The target was a DUF5780 domain-containing protein, possibly represented here by a single domain, and the binder was a nanobody of 117 residues.

Target sequence: MYPDLLSAVAKNNSAKEIKRIMIGFVAWDEAGNPVKLKANFDIHKDYYFSAESDELSMKPGDEYGRKNGLPLDAKVKVASFKAIVEQYEDVDGKIWDNPELREFNKVYVGKKLSEIENVDKYIYE

Starting nanobody: QVQLVESGGGLVQAGDSLRLSCAASGRTDSIKKIGWFRQAPGKERERVASINVKDGSIDYADSVKGRFTISRDNAKRTLYLQMNTLKPEDTAVYYCAALSGQNTMYWGQGTQVTVSS

This is the structural model for those sequences.
């Protein structure tokens, strides 16, 4: 019983409408080993993979991502995952880059769950 | 909404060529990747070839490199797969697929390609 889509909900807490968002994913198998993610159109696998969504109309307070995320190749078996908002762009073309992304990558990318302190703090369904 | 309709499948002999077409309609302006997948009986669906709409880059599965050519005509909203030097192992249902800007996958109904030895 493995998901075919990794998704996470992002809320627009800014004062501007968001037109583009990038959400990154890392994942683990049932044994807690990191999984190399492979999306349907991609032949490469990576422990960190991002899904770019554009042409959005996320007004302040709106949520996005519950049904939109990283569509997985059928061979990829994920038991748990974490997500992070990498970046968003507002309707004026202004870009926000998540300052926590570098630390997120250092902590999670390519690491076994057993090696990660406070892992439950960042797990998303 | 995006609708995809494949055509051009059929029964051919090993060594023959065949050209598949995929007509795209609806809100095609948000497609960011488009390509061909195939599924043989008893096997998992596999990517055959794809185009990244943003930069035009093309990827092929190793099993078809040098034999298959993906292309598209943006004015006609049509994706093509030229399949040369067909082999029995190319026998499959071929699907056109598109990934939209909001990460939604759209699939056509599929067209059967059968290559006899």
């Amino acid at each position: 019983m493995y998901p075919d889509l990794l998704s996470a909900v992002a809320k627009n807490n800014s004062a501007k409408e968001i037109k583009r968002i990038m959400i990154g994913f890392v994942a683990w198998d049932e044994a807690g080993n990191p999984v190399k993610l492979k999306a349907n159109f991609d032949i490469h696998k990576d422990y960190y993979f991002s899904a770019e969504s554009d042409e959005l109309s996320m007004k302040p307070g709106d949520e996005y991502g519950r049904k939109n995320g990283l569509p997985l190749d059928a061979k990829v078996k994920v038991a748990s995952f974490k997500a992070i908002v990498e970046q968003y762009e507002d309707v004026d073309g202004k870009i926000w880059d998540n300052p926590e992304l570098r630390e997120f990558n250092k902590v999670y990318v390519g690491k076994k769950l057993s090696e990660i302190e406070n892992v439950d703090k960042y797990i998303y369904e | 909404q995006v609708q995809l309709v494949e055509s051009g499948g059929g029964l051919v002999q090993a060594g023959d060529s065949l050209r598949l077409s995929c007509a795209a309609s609806g809100r095609t302006d948000s497609i960011k990747k488009i390509g061909w997948f195939r599924q043989a009986p008893g096997k998992e669906r596999e990517r055959v070839a794809s185009i990244n709409v943003k930069d035009g880059s093309i990827d092929y599965a190793d099993s078809v490199k040098g034999r298959f050519t993906i292309s598209r005509d943006n004015a006609k909203r049509t994706l093509y797969l030229q399949m040369n030097t067909l082999k029995p192992e190319d026998t499959a249902v071929y699907y056109c697929a598109a990934l939209s800007g909001q990460n939604t996958m759209y699939w056509g109904q599929g067209t059967q390609v059968t290559v006899s030895s």

The site spanned strands and loops of the target, including the aromatic F41, an acidic stretch from E52 to E55, and a loop from K67 to P71. The nanobody met it through all three CDRs and part of its framework. Numbering runs sequentially along each chain and follows no antibody scheme. All structures and binding effects described here were predicted, and none was measured.

The first candidate carried Q102P in CDR3, where the glutamine hydrogen-bonded to the target's E55 backbone, touched L56, and bonded to N68 through its own backbone. The result was a large predicted loss. No reliable binding pose emerged, plausibly because proline lacks both the side-chain amide and the backbone NH.

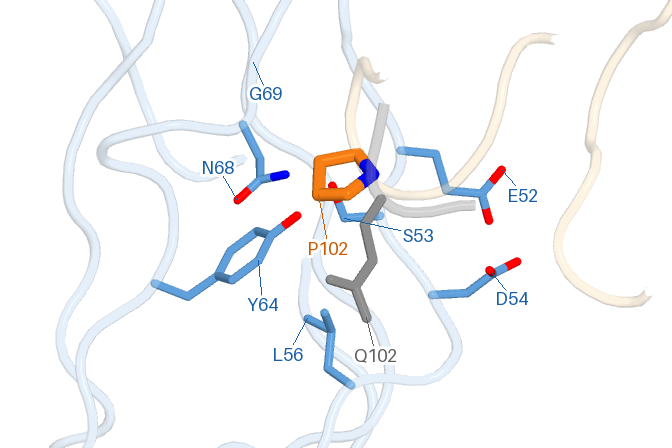
Q102P laid onto the earlier pose near D54, L56 and N68, with the old side chain gray, the new one orange and target residues blue. Here and below, any dashes link polar atoms that lie close in one sampled model; the text counts only contacts that most of the models share.

L99F replaced a CDR3 leucine that rested against the target's F41. This was expected to reduce affinity sharply. The complex could not be modelled with confidence, suggesting too little room for a second ring.

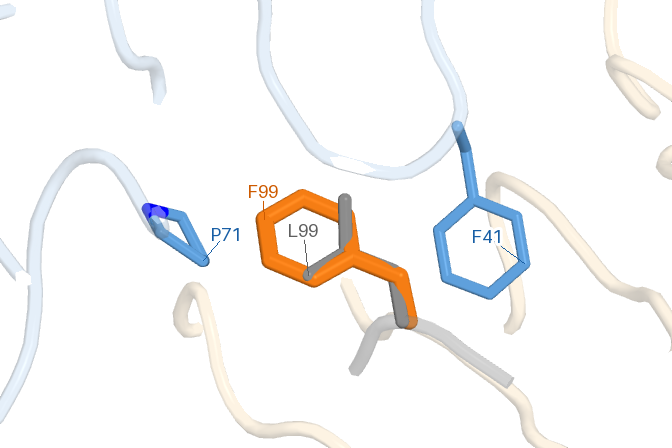
L99F beside target residues F41 and P71.

Q102E altered the glutamine that reached the target's E55, L56 and N68. A large loss was predicted, with no dependable pose. Glutamate keeps the shape of glutamine, but cannot donate its side-chain hydrogen bonds and was probably repelled by the acidic stretch.

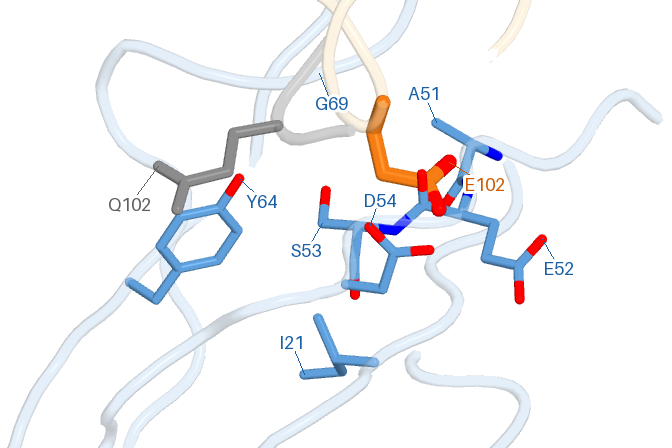
Q102E laid onto the earlier pose near target residues E52, S53 and D54.

In CDR1, S30A changed a serine that only grazed the target's E55. The substitution gave a predicted loss. Alanine grazed E55 too, and the binder's R27 gained a salt bridge to it, so the contacts did not explain the result.

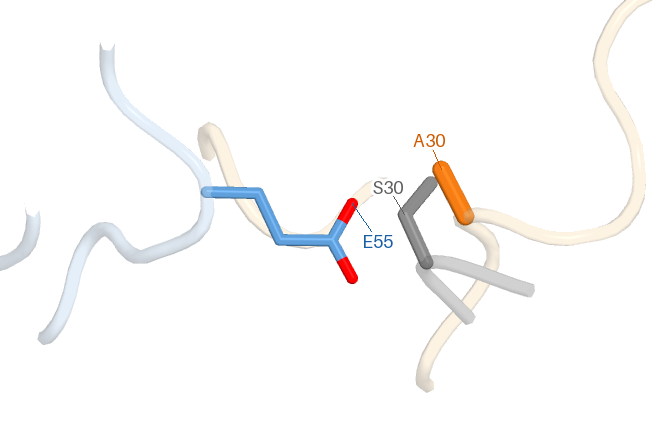
S30A beside target residue E55.

K33H and G101R were introduced together. The CDR1 lysine had touched the target's F41 and formed a salt bridge with D42, while the CDR3 glycine bonded backbone to backbone with D54. The pair was expected to enhance affinity and became the best design so far. H33 retained only the F41 contact. R101 kept the backbone bond and lay along D54 and E55, forming salt bridges with both, and the binder's Q102 gained a bond to the D54 backbone. Charge pairing was a plausible cause, although neither substitution was tested alone.

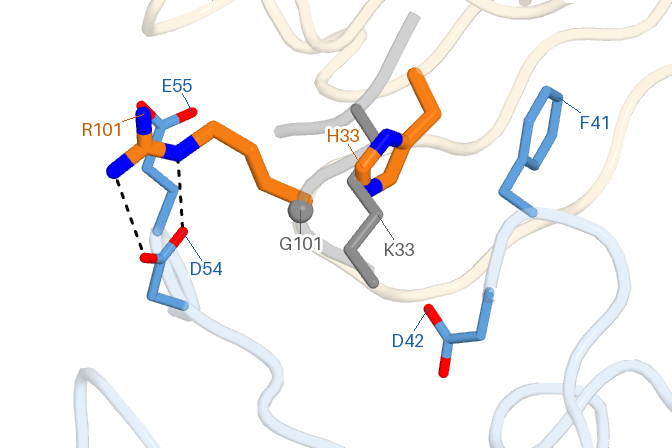
K33H and G101R with target residues F41, D42, D54 and E55.

On this background the binder's S30 hydrogen-bonded to the target's E55, and S30G removed its side chain. Predicted affinity was essentially unchanged, and the serine was retained. Glycine made no lasting contact, implying that the bond contributed little here.

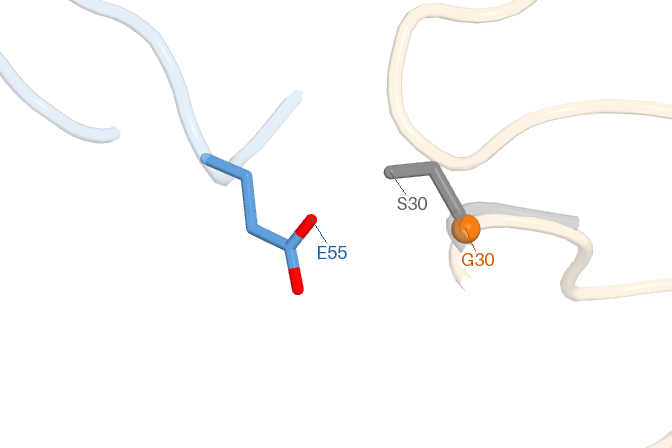
S30G beside target residue E55.

G35T added a branched side chain at a CDR1 glycine in marginal contact with the target's F41. It produced a large predicted loss. No convincing pose was found, perhaps because threonine crowded the space around F41 or disturbed the nanobody's fold.

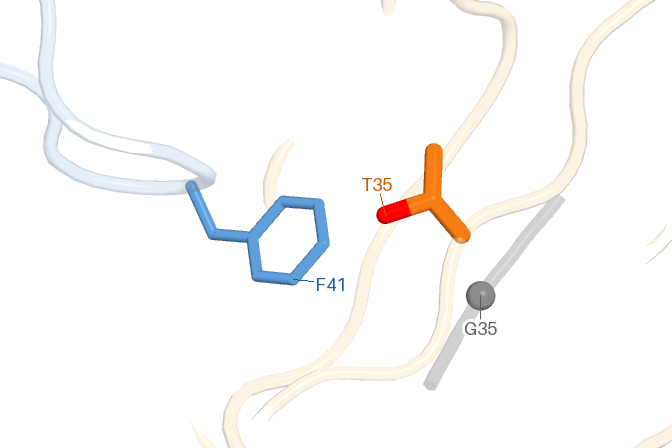
G35T beside target residue F41.

N103Q lengthened a CDR3 asparagine that hydrogen-bonded to the target's S53 and the E52 backbone and touched G69. A predicted gain made this the best design so far. Glutamine lay against E52, S53, N68 and G69 and bonded to the G69 backbone, while the binder's R47 lost contact with F41. The extra methylene appeared to let it fill the space between strand and loop.

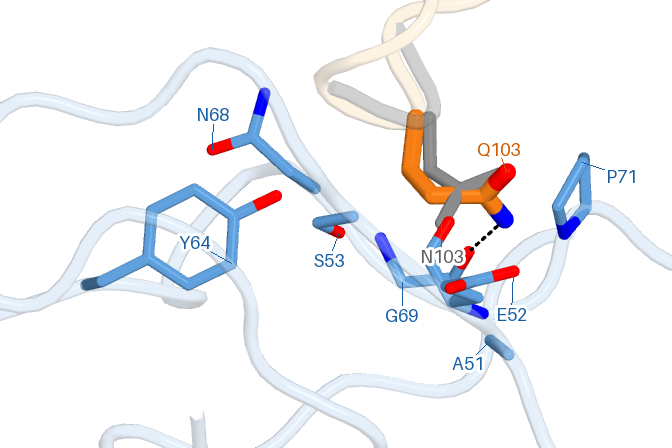
N103Q among target residues E52, S53, N68 and G69.

The next candidate combined R101H with M105R in CDR3. The arginine had paired with the target's D54 and E55, and the methionine had nestled against N40, F41 and P71. Together they were expected to reduce affinity greatly. No trustworthy pose remained. Weaker charge pairing at 101 or a new charge in a largely nonpolar spot at 105 could each have been responsible.

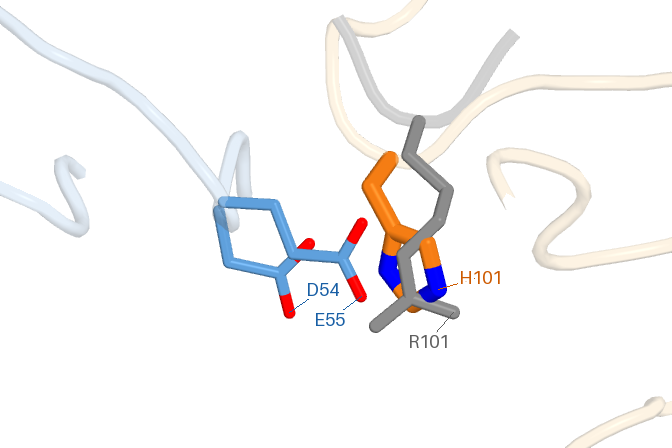
R101H beside target residues D54 and E55.

R101E reversed the charge of the residue bridging to the target's D54 and E55. The predicted loss was large. The binder could not be placed reliably, consistent with repulsion among neighbouring carboxylates.

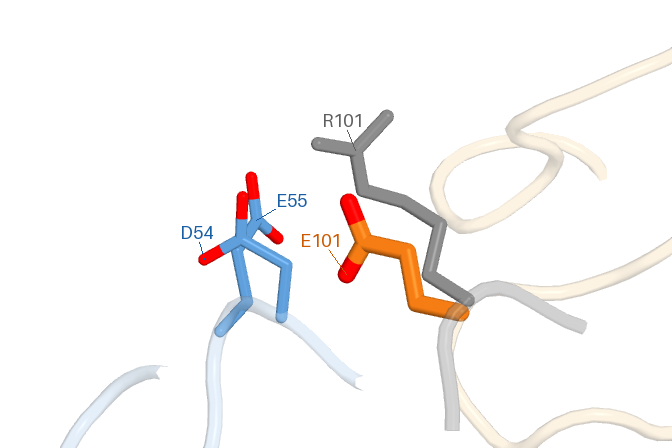
R101E beside target residues D54 and E55.

T104L replaced a CDR3 threonine hydrogen-bonded to the target's N68. The change was expected to enhance affinity and was carried forward in the best design so far. Leucine gave up the bond but leaned against K67 and N68. Lysine has a long hydrocarbon stem, and covering it may have been worth more than the polar contact.

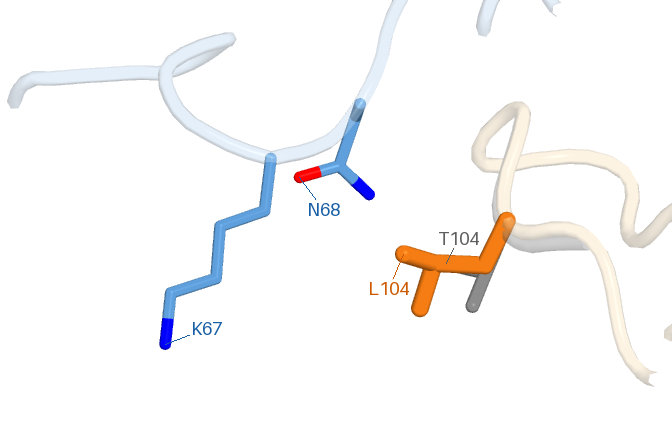
T104L beside target residues K67 and N68.

Q102S and L104V shortened two CDR3 side chains. The glutamine had bonded to the target's D54 and E55 backbone and touched L56, and the leucine had covered K67 and N68. A large predicted loss followed. S102 kept only the bonds from its own backbone to Y64 and N68, and V104 merely brushed N68. Both seemed too short, though their shares of the loss could not be separated.

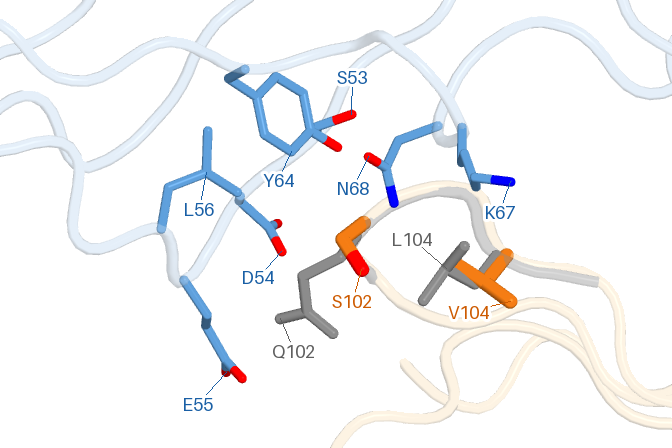
Q102S and L104V with target residues D54, E55, L56, Y64, K67 and N68.

I34V trimmed a CDR1 residue that scarcely met the target's F41. The prediction showed no appreciable change, and isoleucine was kept. Valine was equally peripheral, which probably explained the tolerance. Elsewhere the binder's S30 gained a bond to E55 as Q102 lost its bond to that residue's backbone.

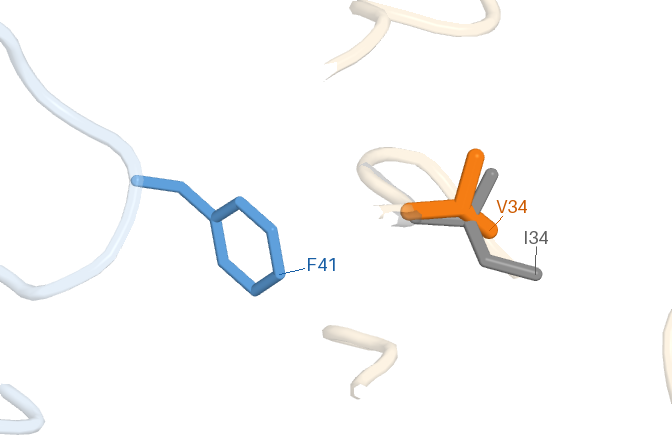
I34V beside target residue F41.

Q103N and M105L were then combined. The glutamine had spanned the target's A51 to S53, N68 and G69, and the methionine had touched N40, F41 and P71. This candidate was expected to reduce affinity substantially. N103 recovered its bonds to E52 and S53 but lost the broader contact, and L105 reached only P71, although the binder's R47 and A97 now met F41. The earlier result at 103 suggested that the reversion contributed, while the cost of leucine alone remained unknown.

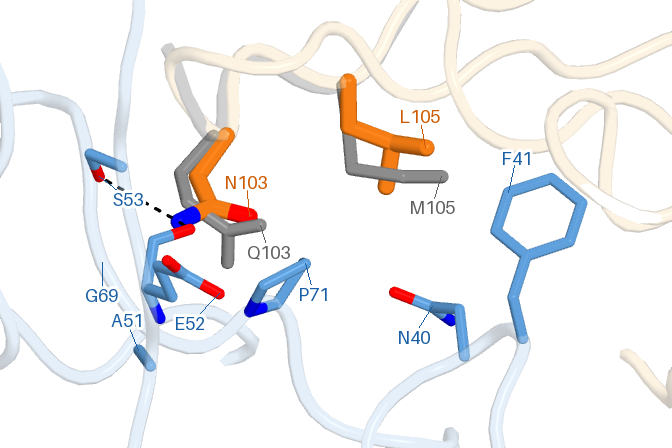
Q103N and M105L with target residues N40, F41, E52, S53, G69 and P71.

L104G removed the side chain lying against the target's K67 and N68. The outcome was a large predicted loss. Glycine held no persistent contact and may have loosened CDR3, in keeping with a preference for nonpolar bulk here.

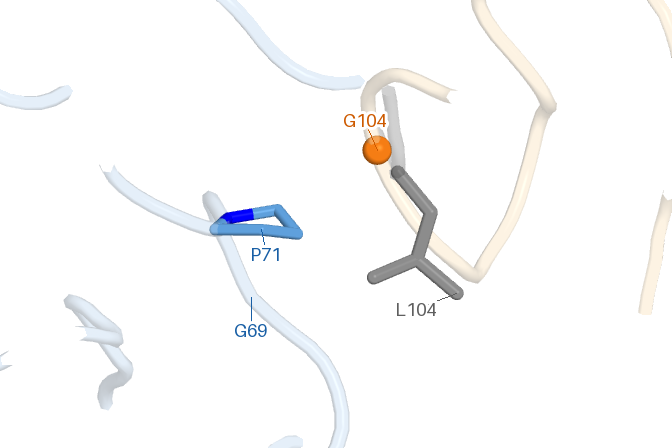
L104G near target residues G69 and P71, with the old binder laid onto the new pose.

H33R exchanged the histidine adjoining the target's F41 for arginine. Affinity was expected to fall steeply. Arginine still touched F41 and added a bond to its backbone, but the binder's L104 lost contact with N68. The longer side chain may have shifted the binder, though these small differences did not fully explain the loss.

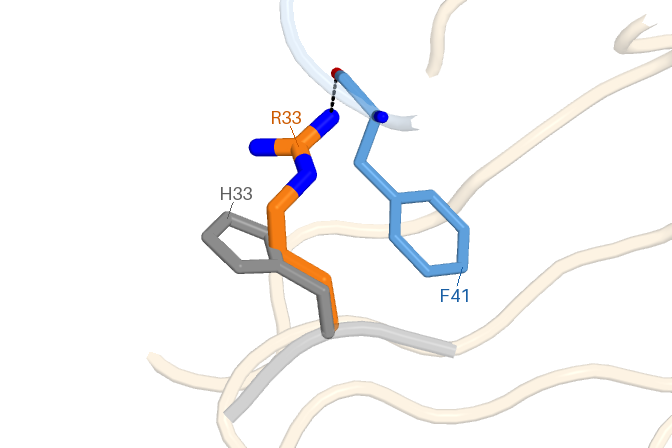
H33R beside target residue F41.

The best design overall carried K33H, G101R, N103Q and T104L, with a confidently modelled interface and a large predicted gain over the starting nanobody.

Final nanobody: QVQLVESGGGLVQAGDSLRLSCAASGRTDSIKHIGWFRQAPGKERERVASINVKDGSIDYADSVKGRFTISRDNAKRTLYLQMNTLKPEDTAVYYCAALSRQQLMYWGQGTQVTVSS

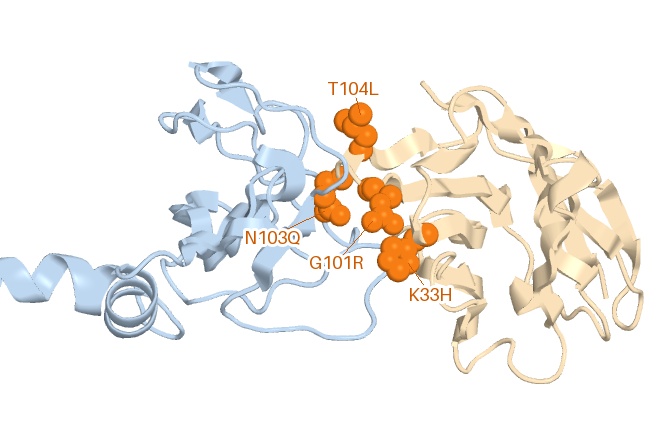
The final complex, with the target pale blue, the binder pale orange and side chains that differ from the start as orange spheres.

Against this target, the predictions favored an interface carried mainly by CDR3. They supported arginine at binder position 101, facing the target's D54 and E55, and glutamine at 102, donating hydrogen bonds to the backbone there. A second glutamine at 103 spanned strand and loop, and leucine at 104 covered K67 and N68. The target's F41 was best accommodated by the binder's H33, F37, S50, L99 and M105, with glycine left at 35, although 37 and 50 were never varied and 105 changed only in combination. The predictions disfavored negative charge at 101 or 102, proline at 102, shorter side chains across 102 to 104, and extra bulk near F41 in the form of R33, T35 or F99.